Mutating a nanobody against a bacterial sulfotransferase

The target is a bacterial protein of the sulfotransferase family. Its site consists of helices and loops that offer hydrophobic side chains, charged groups and exposed backbone.

Target sequence: MSKVFGIGWAKTGTSTLGKCFEILGFDHQSQNLGLAKDLAKPDLSRIMALAQEKETFEDWPWIILYKELDQAFPGSRFILTQREPDQWIRSYKNMLANQGGESEELNEIRRILYGLPFPQVSREAMIQRYRRHNDEVTDYFRDRSDSLLVVNWGKGDGWKELCEFLDKPIPAQPFPHTNKGKYYRKTISSRVQNKLRAWLK

The binder is a 116-residue nanobody, starting as: QLQLVESGGGLVQAGGSLRLSCTASGSSLRMGWFRQGPGKEREFVAYISSYNDYTYYADSVKGRFTISRDNAKNTLYLQMNSLKSEDTAVYYCAANFIFGIENAVWGKGTRVTVSS

Computed backbone of the complex, before any changes:
């Protein structure tokens, strides 16, 4: 079964993309911190088992696995959400200040994902890693442009671009704008709830 | 279709060093080294990820062996230092093991013998 993977870096509108998948009626899987720890291990079986059960994905651990996911699920589609780098780094640093920026557990995963010495990383190194990911994704799909959608929600991309790519009718609902504070806080709350559920098991 | 060819095996005295190479016929994801000693089952040695070259080692080789890759040459390396007689094995290169070893691409192996 073909899948749809959001592979944009955190703070590029991945929450907006996840909301769009839910509005379009997909069986959606967002971030999974428990499975992100498996990125340090040779065996991705748990990650791939969840990928088999769901239709759409975004955030951790899906971002850096686009090559493995492409190999595991032939015919899948990929969506690279982007922002201007200066806007991105400001939003990312604000997220770290408010959400586990000092957590060694999360920083171990960040070191694996980004290849940077979290928590001690420079603005320049972060921007370079952000650009490198986007360039590498674009290069990987250069001969298969029908498999990759590149969007910037802040530059006016929305339902038209997304629904044409997914072969879905445009919903009656207006395009969600989770990057505008109100919607962002709802998405953050969902992440916190997921962490609490993991701890209570 | 993807093919892996190991090289660099040989006879070496305990305490010595050896460097193994594995050349892939094309780009590969998730590469690693496994080994099979006399009368033993094949066991994991070292892994390097497709993302940021993250590495992982079996406890028995940690601190003595170093895995690395050169993507321009499609080549995986295993630097083996402070070799012990229990490191005697056929060493196998593996690639693309996403669901564990059952779906991996395997090389034919290269023999390493560590003498006392």
């Amino acid at each position: 079964m073909s899948k749809v993977f959001g592979i944009g870096w955190a703070k590029t509108g991945t929450s907006t993309l996840g909301k769009c998948f839910e509005i379009l009626g997909f069986d959606h899987q967002s971030q999974n911190l428990g499975l992100a720890k498996d990125l340090a291990k040779p065996d991705l079986s748990r990650i791939m088992a969840l990928a088999q059960e769901k239709e759409t994905f975004e955030d951790w651990p899906w971002i850096i696995l686009y090559k493995e996911l492409d190999q595991a699920f032939p015919g899948s589609r990929f969506i690279l959400t982007q922002r201007e780098p200066d806007q991105w780094i400001r939003s990312y640093k604000n997220m770290l200040a408010n959400q586990g920026g000092e957590s060694e557990e999360l920083n171990e995963i960040r070191r694996i994902l980004y290849g940077l010495p979290f928590p001690q990383v420079s603005r320049e190194a972060m921007i370079q890693r952000y650009r490198r990911h986007n360039d590498e994704v674009t290069d990987y799909f250069r001969d298969r442009s029908d498999s990759l959608l590149v969007v910037n929600w802040g530059k006016g991309d929305g339902w038209k671009e997304l629904c044409e790519f997914l072969d879905k009718p445009i919903p009656a609902q207006p395009f969600p704008h989770t990057n505008k504070g109100k919607y962002y806080r709802k998405t953050i709350s969902s992440r916190v709830q997921n962490k609490l559920r993991a701890w209570l098991k | 279709q993807l093919q892996l060819v190991e090289s660099g095996g040989g006879l070496v005295q305990a305490g010595g060093s050896l460097r193994l190479s594995c050349t892939a016929s094309g780009s590969s994801l998730r590469m690693g080294w496994f080994r099979q000693g006399p009368g033993k089952e094949r066991e994991f040695v070292a892994y390097i990820s497709s993302y940021n070259d993250y590495t992982y080692y079996a406890d028995s080789v940690k601190g003595r062996f170093t895995i690395s890759r050169d993507n321009a040459k499609n080549t995986l390396y295993l630097q083996m230092n402070s070799l012990k007689s229990e490191d005697t094995a056929v060493y196998y290169c593996a690639a693309n093991f996403i669901f564990g070893i059952e779906n991996a691409v395997w090389g034919k192996g290269t023999r390493v013998t560590v003498s006392s």

Numbering runs sequentially along each chain and follows no antibody scheme. All structures and binding effects here are computed, not measured. Each candidate mutates the working design, the best binder so far. Residues belong to the binder unless marked as the target's.

Problem 1. A colleague expects Ser50 to Asn with Tyr51 to Val to weaken binding. Do you agree?

Solution. Yes, predicted binding weakens. Ser50 hydrogen-bonds to target Glu68, while Tyr51 bonds to the backbone of target Leu39 and lies against target Leu39, Ile64, Leu65 and Ile112. Asn50 loses its bond, and the short Val51 reaches only target Ile64. Either loss could be responsible.

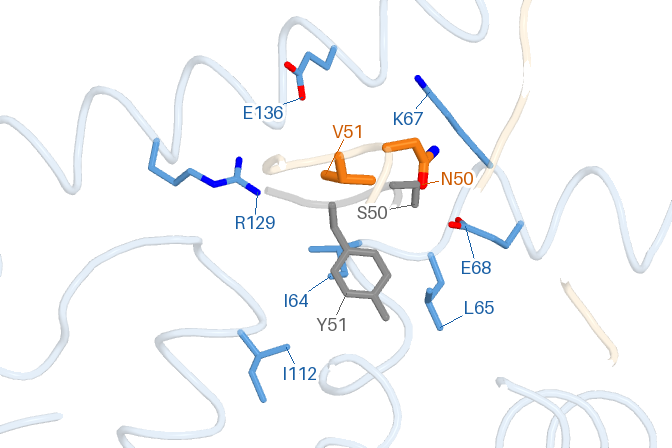
Tyr51 to Val and Ser50 to Asn near target Ile64 and Glu68, with old side chains gray, new ones orange and target residues blue. These views use one predicted model apiece and draw its polar contacts as dashes; the description keeps to bonds found in a majority of the models.

Problem 2. Rate Tyr54 to Phe for its effect on binding.

Solution. Neutral, by prediction. Either ring rests on target Ala40 and Ile112, so the hydroxyl seems dispensable here. The working design is unchanged.

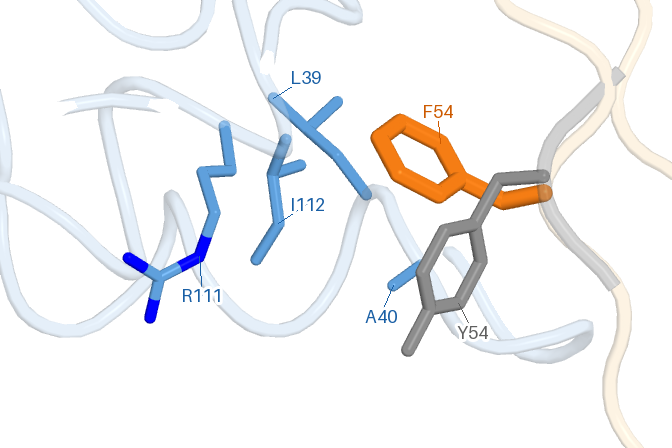
Tyr54 to Phe beside target Ala40 and Ile112.

Problem 3. Is the candidate with Tyr51 to Phe, Phe97 to Met and Gly100 to Glu predicted to bind more strongly?

Solution. No, computed binding is comparable, and it is not kept. Phe51 gives up the backbone hydrogen bond but still covers the hydrophobic patch, suggesting that the ring matters more than the hydroxyl. Met97 only grazes target Pro42, where Phe97 rests, and position 100 stays peripheral.

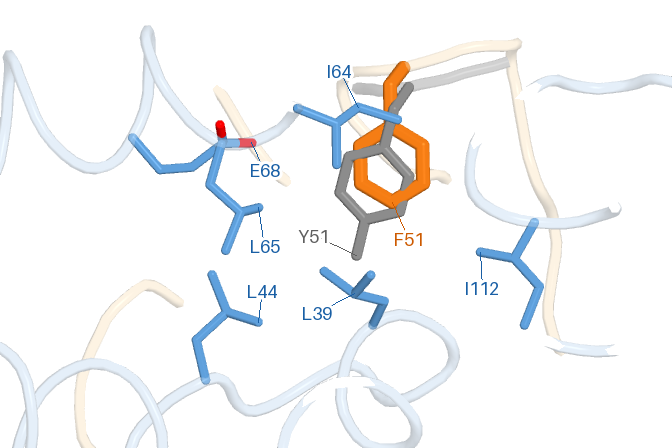
Tyr51 to Phe among target Leu39, Ile64, Leu65 and Ile112.

Problem 4. Do Tyr47 to Trp, Tyr51 to Phe and Tyr54 to Arg sacrifice binding strength?

Solution. Yes, predicted strength falls. Trp47 adds target Ala40 and Arg54 bonds to the backbone of target Arg111. However, Arg54 leaves target Ala40, Phe51 loses target Leu65 and Ile112, and Tyr56 leaves target Pro42. Since Phe51 fits in the previous candidate, its new neighbours may be disturbing the packing.

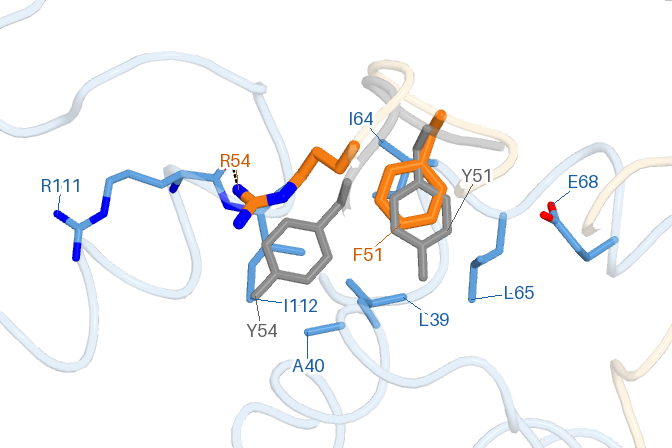
Tyr51 to Phe and Tyr54 to Arg near target Leu39, Arg111 and Ile112.

Problem 5. Comment on whether Leu29 to Phe with Gly100 to Pro favours or disfavours binding.

Solution. The pair favours predicted binding and enters the working design. Phe29 meets target Lys67, Glu68 and Gln71 as leucine does, perhaps covering their aliphatic stems better. Pro100 makes no lasting contact but may stiffen its loop. The Asn96 backbone gains a hydrogen bond to target Gln71, while Arg30 loses one to target Lys41. Neither mutation can be credited alone.

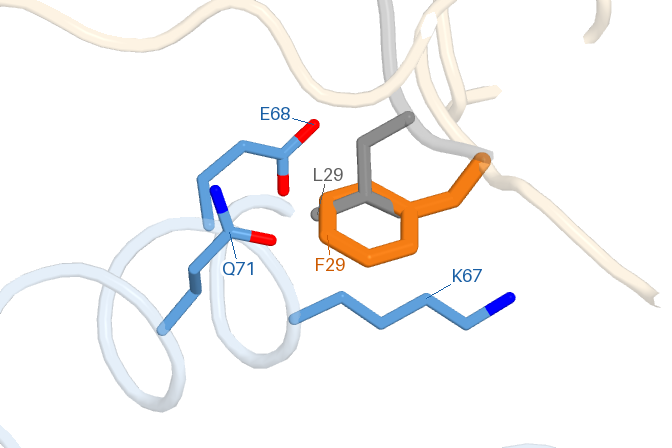
Leu29 to Phe beside target Lys67, Glu68 and Gln71.

Problem 6. Is it true, as a colleague thinks, that Tyr51 to Gly impairs binding?

Solution. Yes, predicted binding is far weaker. With no side chain, glycine abandons both the hydrophobic patch and the bond to target Leu39. Tyr47 picks up a bond to that backbone, apparently a poor substitute for the missing ring.

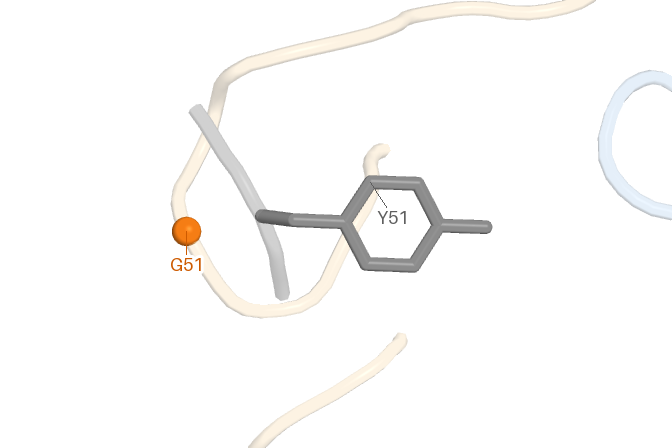
Tyr51 to Gly, with the old binder laid onto the new pose and no target residue close enough to draw.

Problem 7. Rate the combination of Arg30 to Tyr, Tyr51 to Leu and Asn96 to Thr.

Solution. Very harmful, by prediction. No reliable binding pose emerges, so the new contacts are unknown. In the working design, Arg30 bonds to the backbone of target Pro42 and forms a salt bridge with target Glu68. Removing its charge together with the Tyr51 ring is a plausible cause.

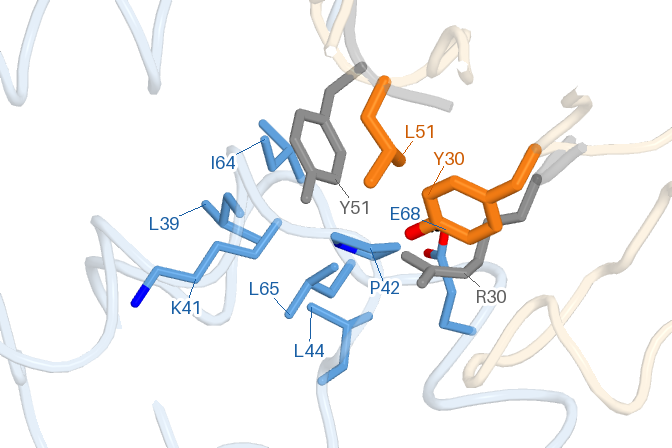
Tyr51 to Leu and Arg30 to Tyr near target Pro42, Ile64 and Glu68.

Problem 8. Are Ile98 to Leu and Ile101 to Leu predicted to strengthen binding?

Solution. No, modelled binding is similar, and neither is kept. Leu98 stays on target Glu68 and trades target Met48 and Gln71 for Ala72, seemingly an even exchange. Neither residue at 101 holds a contact.

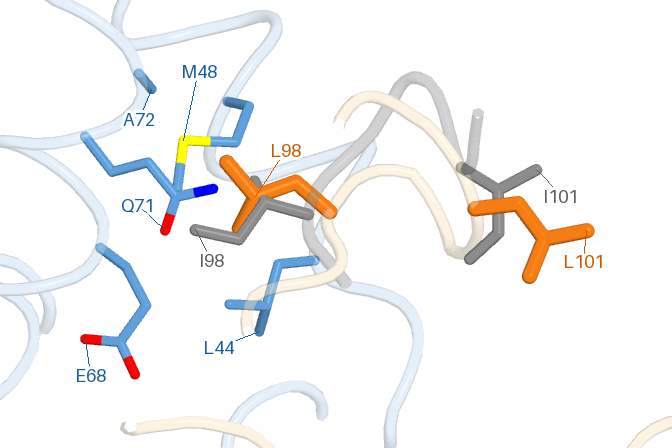
Ile98 to Leu and Ile101 to Leu, with target Met48, Glu68 and Ala72.

Problem 9. Does Phe29 to Leu with Ile98 to Leu sacrifice strength?

Solution. No, predicted strength is preserved, and the working design stands. Both positions lose target Glu68 but retain target Gln71, and Leu98 exchanges target Met48 for Ala72. The ring at 29 therefore seems inessential in this setting.

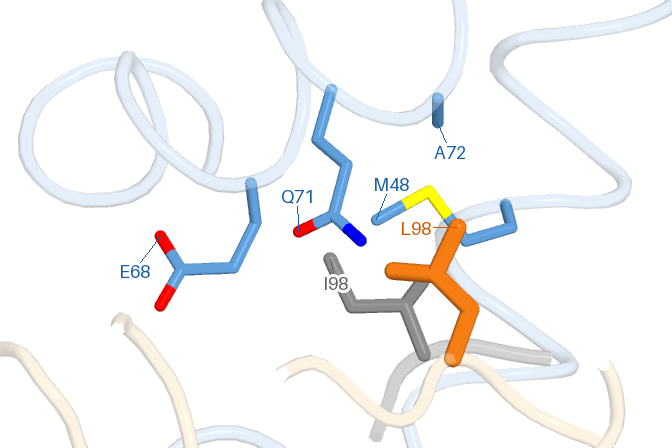
Ile98 to Leu near target Met48, Gln71 and Ala72.

Problem 10. Does Ser28 to Thr favour or disfavour binding?

Solution. It favours computed binding and is carried forward. Neither residue makes a stable contact, and Phe99 loses target Ser45, so the contacts do not explain the gain.

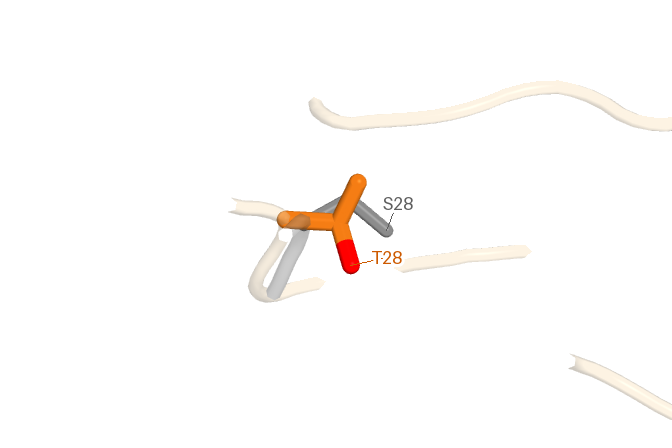
Ser28 to Thr, with no target residue near enough to draw.

Problem 11. A colleague expects poorer binding from Tyr54 to Phe with Ile98 to Leu. What is your opinion?

Solution. Predicted binding is comparable, and the pair is set aside. Phe54 keeps target Ala40 and Ile112, while Leu98 again shifts toward target Ala72. Both mutations conserve hydrophobic bulk, which may be why they are tolerated.

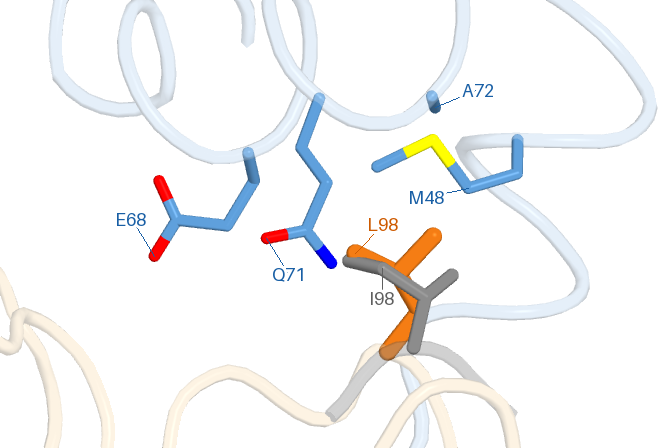
Ile98 to Leu beside target Glu68 and Ala72.

Problem 12. Rate Phe29 to Trp, Tyr47 to Phe and Asn96 to Arg together.

Solution. Harmful, as modelled. Trp29 reaches target Tyr140 and bonds to target Gln71, Phe47 adds target Ala40, and Arg96 keeps the backbone bond. Yet Ser50 loses its bond to target Glu68, and Tyr51 switches its bond from target Leu39 to Glu68 and leaves target Ile112. The added contacts may come at the expense of more valuable ones.

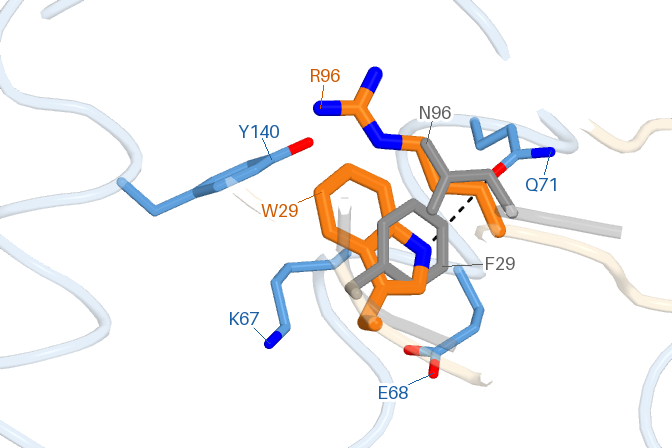
Phe29 to Trp and Asn96 to Arg near target Gln71 and Tyr140.

Problem 13. Is the candidate with Arg30 to His, Tyr51 to Leu and Asn52 to Asp predicted to bind more strongly?

Solution. No, predicted binding is far weaker, and its placement on the target is uncertain. Asn52 normally bonds to the backbones of target Ile112 and Leu113, and to target Arg129 and Arg132. Aspartate might suit the arginines, but its side chain cannot donate hydrogen bonds to backbone carbonyls. With Arg30 and Tyr51 also gone, the cause cannot be isolated.

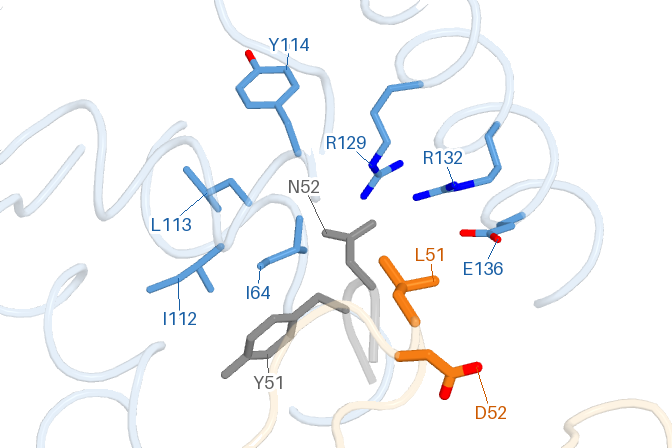
Tyr51 to Leu and Asn52 to Asp, laid onto the earlier design's pose, near target Ile112, Arg129 and Arg132.

Problem 14. Do Ile98 to Leu, Phe99 to Ser and Ala104 to Gly sacrifice strength?

Solution. No, predicted strength improves, and all three join the working design. Leu98 forms a backbone-to-backbone hydrogen bond with target Leu44 and nestles against target Met48, Glu68 and Ala72. Ser99 only brushes target Pro42 and Asp43, where Pro100 now settles in place of Phe99. Gly104 holds no contact. Earlier Leu98 candidates are neutral, so the smaller residues at 99 or 104 may let this loop reseat.

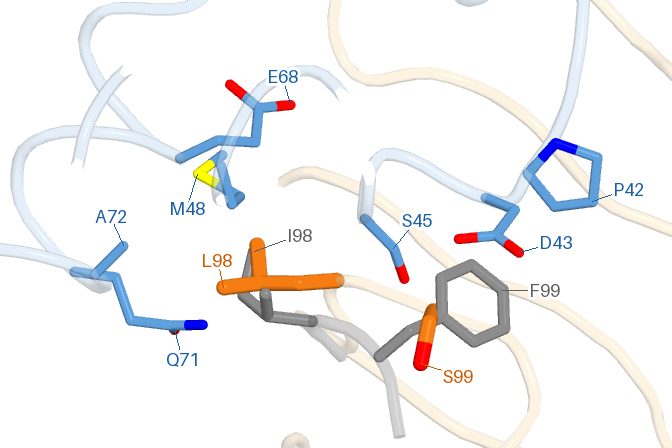
Ile98 to Leu and Phe99 to Ser near target Pro42, Asp43 and Met48.

Problem 15. Comment on how Phe29 to Leu, Tyr54 to Phe and Ser99 to Phe affect binding.

Solution. They strongly disfavour predicted binding. Leu29 retains only target Lys67, losing target Glu68 and Gln71. Phe54 keeps its contacts, and Phe99 leans on target Ser45. Reduced coverage at 29 and renewed bulk at 99 may both contribute.

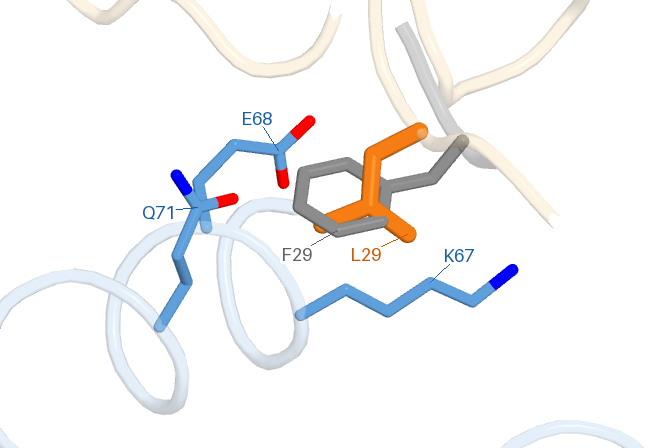
Phe29 to Leu beside target Lys67, Glu68 and Gln71.

Problem 16. A colleague thinks Pro100 to Glu weakens binding. Is that so?

Solution. No, computed binding is comparable, though Pro100 stays. Glu100 keeps target Pro42 and loses target Asp43, so proline's rigidity seems unnecessary here.

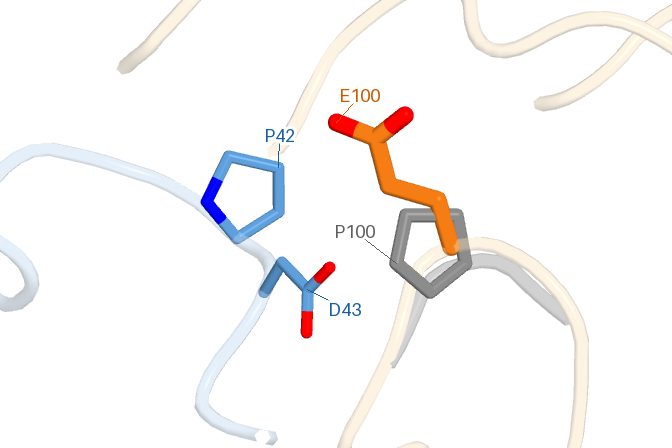
Pro100 to Glu beside target Pro42 and Asp43.

Problem 17. Rate Phe29 to Leu with Ser99 to Phe.

Solution. Harmful, by prediction. Leu29 again reaches only target Lys67. Phe99 meets target Ser45, while Pro100 loses target Pro42 and Arg30 shifts from target Glu68 toward Pro42. The setback is smaller than in Problem 15, hinting that Tyr54 to Phe has a cost in that combination, although its contacts do not show why.

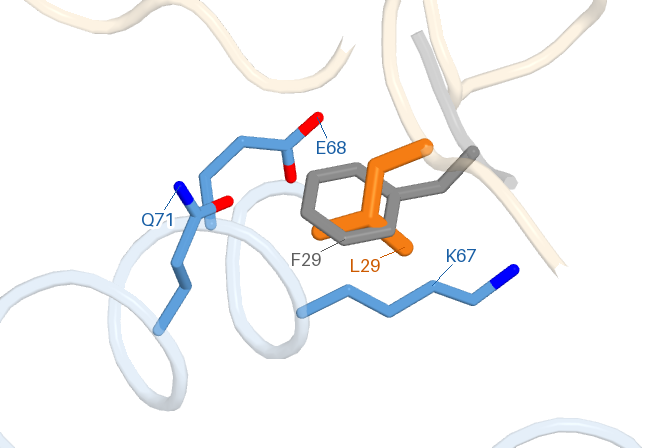
Phe29 to Leu near target Lys67, Glu68 and Gln71.

Problem 18. Are Phe29 to Leu, Pro100 to Asn and Ile101 to Pro predicted to strengthen binding?

Solution. No, modelled binding is weaker. Leu29 loses target Glu68 and Gln71, Asn100 releases target Pro42 and Asp43, and Pro101 adds no contact. The recurring loss at 29 is suggestive, but that mutation is never tested alone.

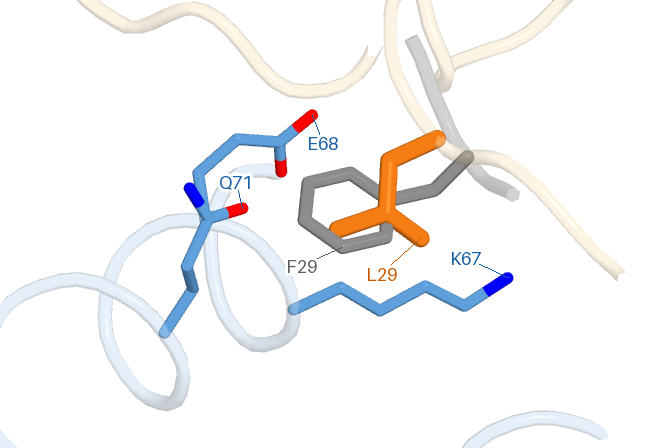
Phe29 to Leu with target Lys67, Glu68 and Gln71.

The best design overall is the candidate from Problem 14, predicted to bind far better than the start. It carries Ser28 to Thr, Leu29 to Phe, Ile98 to Leu, Phe99 to Ser, Gly100 to Pro and Ala104 to Gly.

Final sequence: QLQLVESGGGLVQAGGSLRLSCTASGSTFRMGWFRQGPGKEREFVAYISSYNDYTYYADSVKGRFTISRDNAKNTLYLQMNSLKSEDTAVYYCAANFLSPIENGVWGKGTRVTVSS

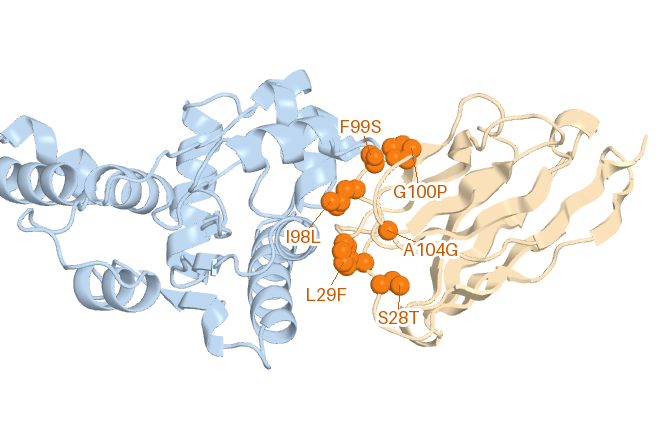
The final complex, with the target pale blue, the binder pale orange and side chains that differ from the start as orange spheres.

Against this target, the predictions most clearly favour an aromatic ring at binder position 51, covering target Leu39, Ile64, Leu65 and Ile112. The best designs surround it with polar partners: Arg30 for target Pro42's backbone, Ser50 for target Glu68, and Asn52 for the backbone of target Ile112 and Leu113 and the nearby arginines. They also keep aromatics at 44, 47, 54 and 56 along target Ala40 to Pro42.

The predictions further favour Thr28 and, in combination, Phe29 against the target helix bearing Glu68 and Gln71, with Leu98 accompanied by small residues at 99 and 104. Position 100 accepts proline or glutamate. They disfavour small or aliphatic residues at 51, combinations that remove Arg30, and bulkier mutations that add contacts while pulling the ring at 51 from its patch.